User: What is the target, and where does the binder sit on it?

Model: The target is FeoA, a component of the ferrous iron uptake system, from Cyclobacteriaceae. The binder, an antibody Fv, covers a largely hydrophobic patch of strands bordered by a helix and loops.

User: Here is the target: MTADQLKISHSAIIEDLIDSPLKVNLMELGFLPGKKITLQFKAPSNGPLAFLIENTLLALRKQEAALLQVKIIS

Here is the starting design: VH: QITLKESGPTLVKPTQTLTLTCTFSGFSLSTPEIIPSWIRQPPGKALEWLASIFGNDNKLNNPSLKSRLTVTKDTSKNQVVLTMTNMDPVDTATYYCARLLFDYLPFPTIDIWGQGTLVTVSS VL: DIQMTQSPSSLSTSVGDRVTITCRASQDIRNRLAWYQQKPGKAPKLLIYAASSLESGVASRFSGSGSGTDFTFTISSLQPEDVATYFCQQNKNLPLTFGQGTKLEIK

The two are predicted to dock like this:
Amino acid sequence: MTADQLKISHSAIIEDLIDSPLKVNLMELGFLPGKKITLQFKAPSNGPLAFLIENTLLALRKQEAALLQVKIIS
Amino acid sequence: QITLKESGPTLVKPTQTLTLTCTFSGFSLSTPEIIPSWIRQPPGKALEWLASIFGNDNKLNNPSLKSRLTVTKDTSKNQVVLTMTNMDPVDTATYYCARLLFDYLPFPTIDIWGQGTLVTVSS
Amino acid sequence: DIQMTQSPSSLSTSVGDRVTITCRASQDIRNRLAWYQQKPGKAPKLLIYAASSLESGVASRFSGSGSGTDFTFTISSLQPEDVATYFCQQNKNLPLTFGQGTKLEIK
């Protein structure tokens, strides 16, 4: 599944990033395979998603979060 | 115009619980991108982030104070409440509420602060 | 925790002078730095976010630069209304941390 599909307060491990022009930018922000992310908040509709990853609070657009392939852990 | 105002006691005795209220005006706390936050400044020291609360009531606390802090939100009153237990003289500080906004993509930013309220902890 | 070291702690200079304040992070924070102005008895005000981006409604004499660990805040020509304390804040990692502030005065 992809990170935009996470439920609020649920955590997942990033398995891979989907190939895209944004892949390098997402990796530079810290979205790397093996990293744990937690969805803190999801704005309605196509609003941004706030993730916590290794003490970093980051907000992504839905289409950006959809580029992160994840496995739910809680 | 958007304003944040802290209210609560200005003098607290050691071991007591501090309760501070932040009242938001000019926008609604139901706005999903807003993350109300509490920050304090002890006299002569740097500002210290205490806690933040998301629109869904998820919370982030400063680990150094985690067991002492509770943050709650009442959207019907447009208020956020900080509760801090077991106050000590070292907790004497000016307490600010602030708006952390994640419209500043990809890094949420504090864009608006309250004026702060001085809380003195002494016998 | 990321420590923010701000310099100088105080500064006294003349109207029209260029003012420079620096902020150093204890580790790489890329551009995840903001600058705030706080006048006596007033709420802090956001001036600059993302190290160099000017907040809407902020005068163009204020600017910021830097990335990584070393950041600079500049007032190109000091005005009387710029008397305030200025502080930096990193938003790379929780806990959010702040510089100790620079008190700016006019001679």

Model: Heavy and light chain residues carry H: and L:, target residues have no prefix, and numbering runs sequentially along each chain. Every structure and effect on binding here is computed, not measured.

User: H:G55, in CDR-H2, only grazes F41. Tell me whether the H:G55I candidate gains or loses predicted affinity.

Model: Neither; predicted affinity is about the same, so the mutation is not kept. Isoleucine rests against F41 and H:E33 reaches A43, but these contacts seem to add little.

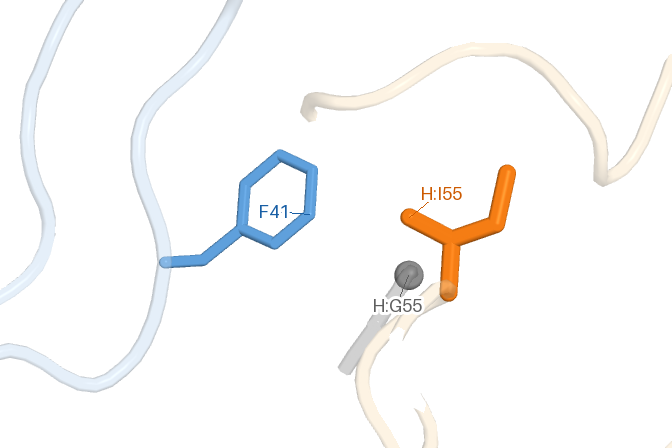
H:G55I beside F41, with the old side chain gray, the new one orange and the target blue. In every panel, a dashed line is a polar contact in that particular model; a bond that most other predictions lack is treated as absent in the text.

User: H:F54 lies against Q40, F41 and L57, L:R30 hydrogen-bonds to the E28 backbone, and L:L94 shares a backbone hydrogen bond with N55. Is modelled binding lost with H:F54D + L:R30K + L:L94D?

Model: Yes, predicted binding declines sharply, and the antibody cannot be placed reliably. A charge facing hydrophobic F41 and L57 is a plausible cause, though the mutations cannot be judged separately.

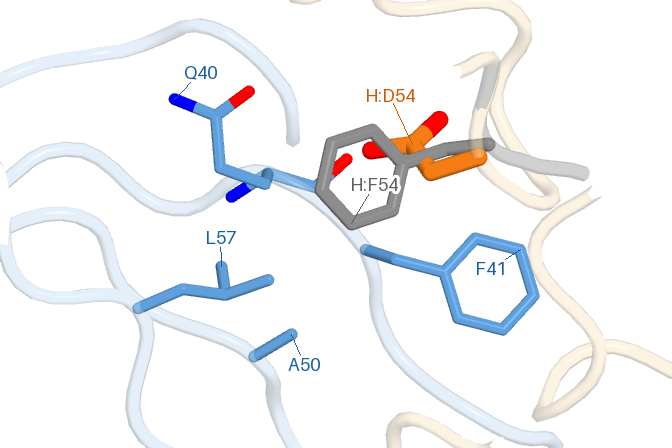
H:F54D near Q40, F41, A50 and L57, with the candidate laid onto the earlier design's pose.

User: What does L:L94V alone, at that backbone link to N55, do to predicted affinity?

Model: It reduces predicted affinity. Valine keeps the hydrogen bond and even adds contact with N55, so the contacts don't explain the loss. Leucine may support the shape of CDR-L3 better.

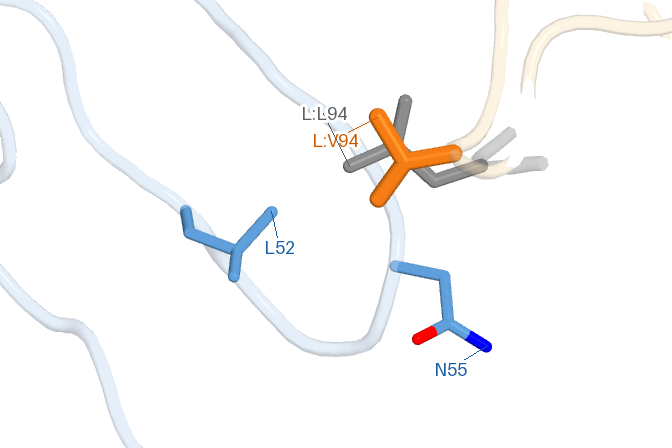
L:L94V with L52 and N55.

User: H:I35, in CDR-H1, brushes L57, while L:R30 and L:L94 bond to E28 and N55. Gain, loss or no change from H:I35W + L:R30K + L:L94Q?

Model: A large predicted loss, with no dependable binding arrangement. Tryptophan may be too bulky there, or removing L:L94 may again be costly; neither effect is isolated.

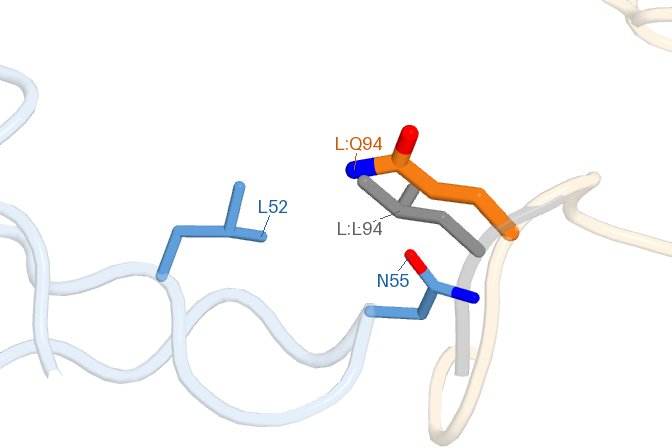
L:L94Q with L52 and N55.

User: H:E33 skims A43 and P48. In CDR-H3, H:F102 contacts F41, P48, A50 and A59, and H:P108 meets L57. Tell me whether H:E33M + H:F102V + H:P108M gains or loses modelled affinity.

Model: It is predicted to lose affinity. H:M33 settles against F41, A43 and P48, and H:M108 retains L57, but H:V102 scarcely reaches A59. Neighbouring contacts shift too, with H:L105 leaving A59 and R61. Losing the broad aromatic surface probably outweighs what methionine adds.

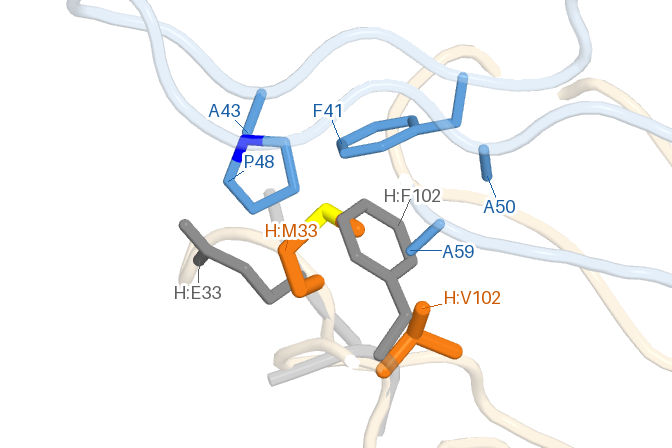
H:F102V and H:E33M with F41, A43, P48, A50 and A59.

User: Is predicted binding lost with H:F54Y, which adds a hydroxyl to the ring touching Q40, F41 and L57?

Model: Yes, modelled binding declines. Tyrosine hydrogen-bonds to Q40 but leaves L57, and H:N56 loses both its F41 contact and its bond to the Q40 backbone. Accommodating the hydroxyl apparently disturbs more than it contributes.

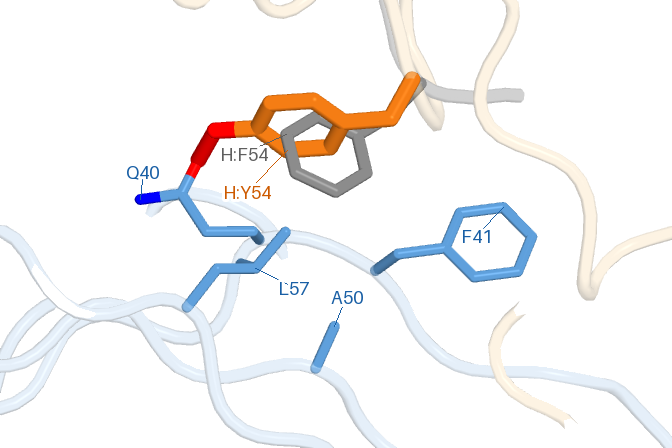
H:F54Y with Q40, F41, A50 and L57.

User: H:P32, in CDR-H1, touches F41, A43 and P44, H:I35 grazes L57, and L:N91, in CDR-L3, has no consistent target contact. What does H:P32T + H:I35L + L:N91D do to predicted affinity?

Model: It raises predicted affinity, making this the best design so far, and all three mutations carry forward. H:T32 touches F41 and P44, H:L35 still grazes L57, and L:D91 makes no lasting contact. Meanwhile H:F54 gains A50, and H:F102 trades F41 for L57. The benefit may come from reseating those rings, but no single mutation can be credited.

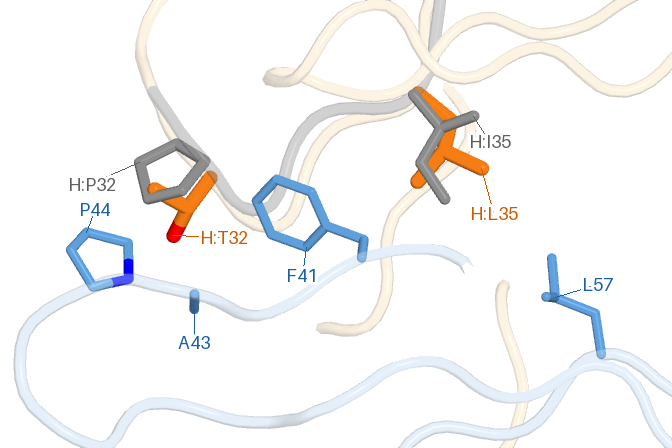
H:P32T and H:I35L with F41, A43, P44 and L57.

User: H:F107, in CDR-H3, leans on L29 and L58. Gain, loss or no change from H:F107W?

Model: A predicted loss against the best design so far. Tryptophan leaves both leucines and only brushes L57, suggesting that the loop, in this design, cannot seat the larger ring.

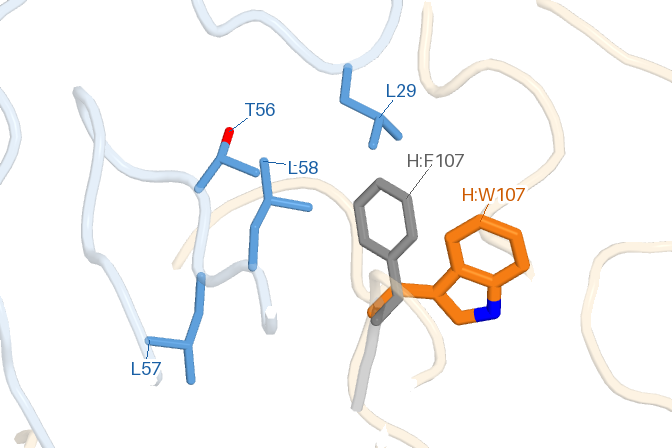
H:F107W with L29, T56, L57 and L58.

User: H:L60 touches L57, H:L105 touches A59, and H:P106 meets L29 and L58 while bonding backbone to backbone with A59. Is modelled binding lost with H:L60D + H:L105W + H:P106L?

Model: Yes, predicted binding falls steeply, leaving no trustworthy pose. Proline may hold the backbone ready for A59, although a charge beside L57 or the added bulk of tryptophan could also be responsible.

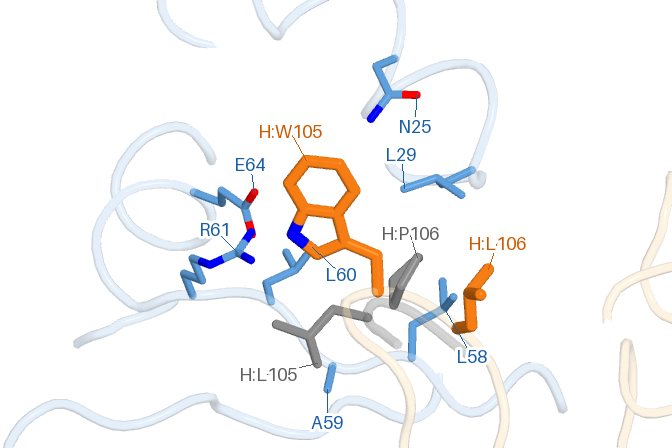
H:L105W and H:P106L near L29, L58, A59 and R61, with the candidate laid onto the earlier design's pose.

User: H:D103, in CDR-H3, makes no stable contact with the target. What does H:D103I do to computed affinity?

Model: It raises computed affinity and joins the best design so far. Isoleucine makes no stable contact either, so contacts don't explain the gain. Exchanging a charge for a branched nonpolar group may favor a useful loop conformation.

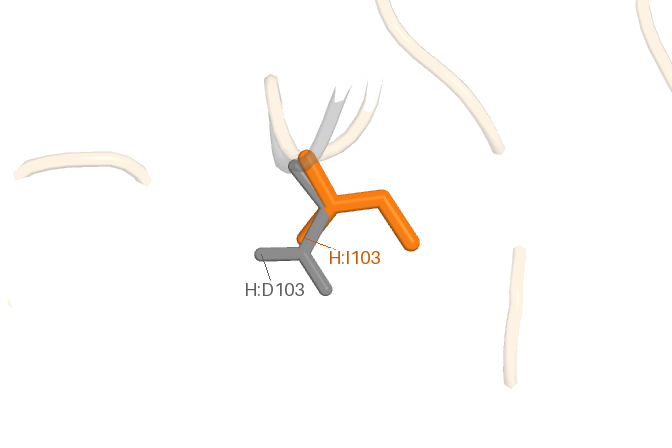
H:D103I, with no target residue close enough to be drawn.

User: H:T32 now rests on F41, H:G55 grazes it, and H:F107 contacts L29 and L58. Tell me whether H:T32I + H:G55Y + H:F107L gains or loses predicted affinity.

Model: It loses a great deal of predicted affinity, and its placement becomes uncertain. Two larger side chains may crowd F41, while leucine may cover L29 and L58 less well than a ring. Their separate effects are unknown.

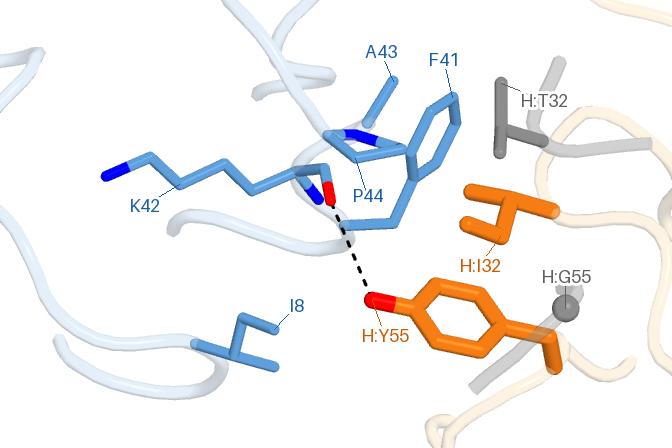
H:T32I and H:G55Y with I8, F41, K42, A43 and P44.

User: Is modelled binding lost with H:T32A, which trims that side chain on F41?

Model: No, it is predicted to be preserved. Alanine touches F41 and P44, so threonine's hydroxyl seems dispensable. With no clear gain, H:T32 stays.

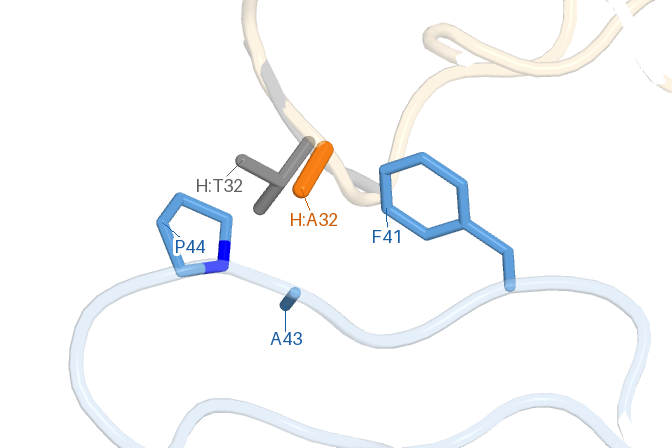
H:T32A with F41, A43 and P44.

User: L:R30, in CDR-L1, bonds to the E28 backbone in the helix. What does L:R30I do to predicted affinity?

Model: It leaves predicted affinity about the same, and arginine stays. Isoleucine has no persistent target contact, which suggests that the hydrogen bond contributes little, perhaps because water can replace it.

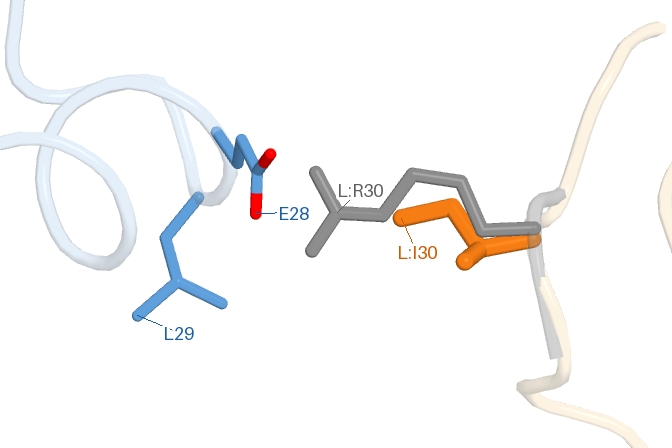
L:R30I with E28 and L29.

User: H:F107 still lies against L29 and L58. Gain, loss or no change from H:F107W on the best design so far?

Model: A predicted gain, and the mutation is kept. Tryptophan holds L29 and L58 and adds T56, although H:P108 loses L57. This candidate differs from the earlier H:F107W candidate only by H:D103I, so that mutation probably lets the loop accommodate the larger ring.

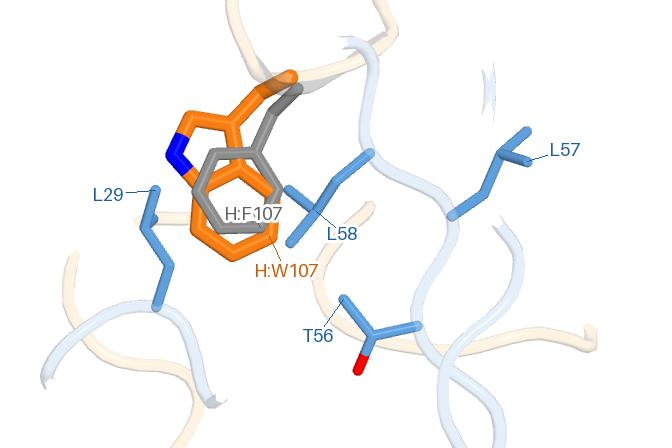
H:F107W with L29, T56, L57 and L58.

User: H:F54 contacts Q40, F41, A50 and L57. Tell me whether the H:F54W candidate gains or loses modelled affinity.

Model: Neither; modelled affinity is essentially unchanged, so phenylalanine remains. Tryptophan touches the same residues. The position seems to suit a ring that keeps hold of L57, as tyrosine does not in the starting design.

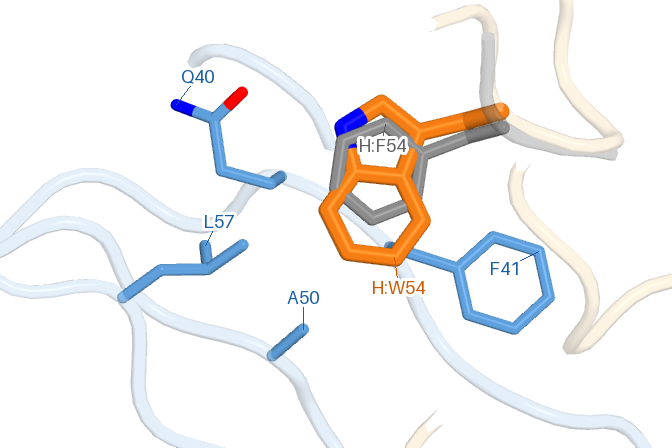
H:F54W with Q40, F41, A50 and L57.

User: H:N56, in CDR-H2, hydrogen-bonds to the Q40 backbone and touches F41. Is predicted binding lost with H:N56L?

Model: Yes, predicted binding declines. Leucine finds no lasting contact, and H:F54 loses A50. Though similar in size to asparagine, leucine has no side-chain amide to form the bond that probably anchors this loop.

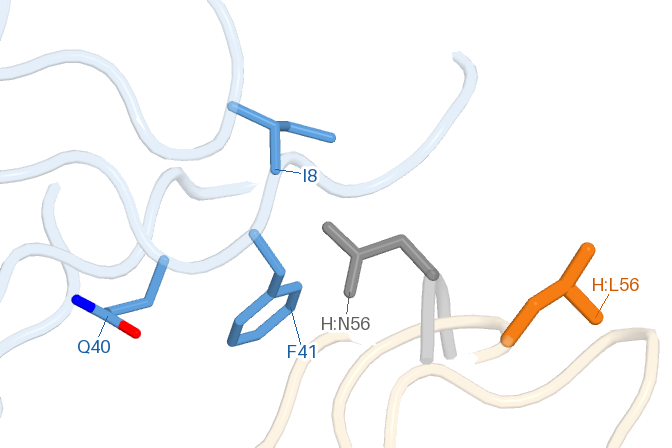
H:N56L with I8, Q40 and F41.

User: What does H:N56M, at that same contact with Q40 and F41, do to expected affinity?

Model: It reduces expected affinity. Methionine also fails to engage the target, and H:F54 loses both A50 and L57. A flexible nonpolar chain apparently cannot replace the hydrogen bond either.

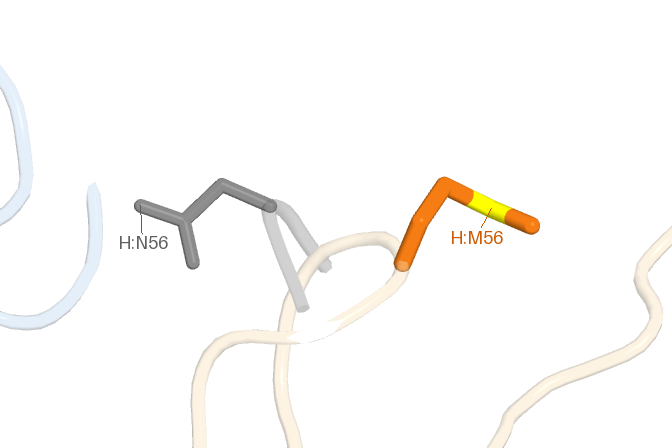
H:N56M, with the old binder laid onto the new pose and no target residue close enough to be drawn.

User: Which design is best overall?

Model: The one carrying H:P32T + H:I35L + H:D103I + H:F107W + L:N91D. It is predicted to bind far better than the start, with a confidently modelled interface.

Its sequence is: VH: QITLKESGPTLVKPTQTLTLTCTFSGFSLSTTEILPSWIRQPPGKALEWLASIFGNDNKLNNPSLKSRLTVTKDTSKNQVVLTMTNMDPVDTATYYCARLLFIYLPWPTIDIWGQGTLVTVSS VL: DIQMTQSPSSLSTSVGDRVTITCRASQDIRNRLAWYQQKPGKAPKLLIYAASSLESGVASRFSGSGSGTDFTFTISSLQPEDVATYFCQQDKNLPLTFGQGTKLEIK

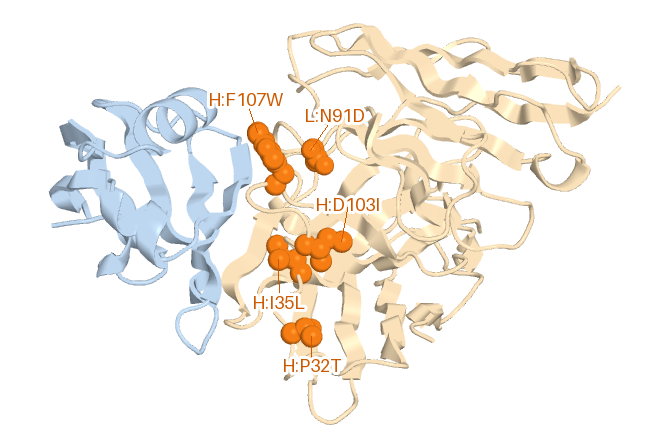
The whole final complex, with the target pale blue, the binder pale orange and side chains that differ from the start as orange spheres.

User: What does this target want from a binder?

Model: The predictions favor hydrophobic coverage of the strands: phenylalanine or tryptophan at H:54 over Q40, F41, A50 and L57, with H:L60 beside L57 and probably a large ring at H:102 over A50 and L57 through A59. H:L105 covers P48, A59 and R61, while H:P106 and H:W107 span L29 and L58. That tryptophan is favored only alongside H:I103, so residues without target contacts matter too.

Hydrogen bonds surround this patch. Asparagine is favored at H:56 for the Q40 backbone, H:N58 bonds to S9 and Q40, and the H:P106 backbone pairs with A59. L:K92 and L:N93 bond to T56, and the L:94 backbone to N55, with leucine preferred there. H:32, H:55 and L:30 tolerate the single substitutions tried.

The predictions argue against nonpolar replacements for H:N56, tyrosine at H:54 and valine at L:94. Less certainly, because these come in combinations, they also disfavor acidic groups facing the hydrophobic patch, shrinking H:F102 and replacing H:P106.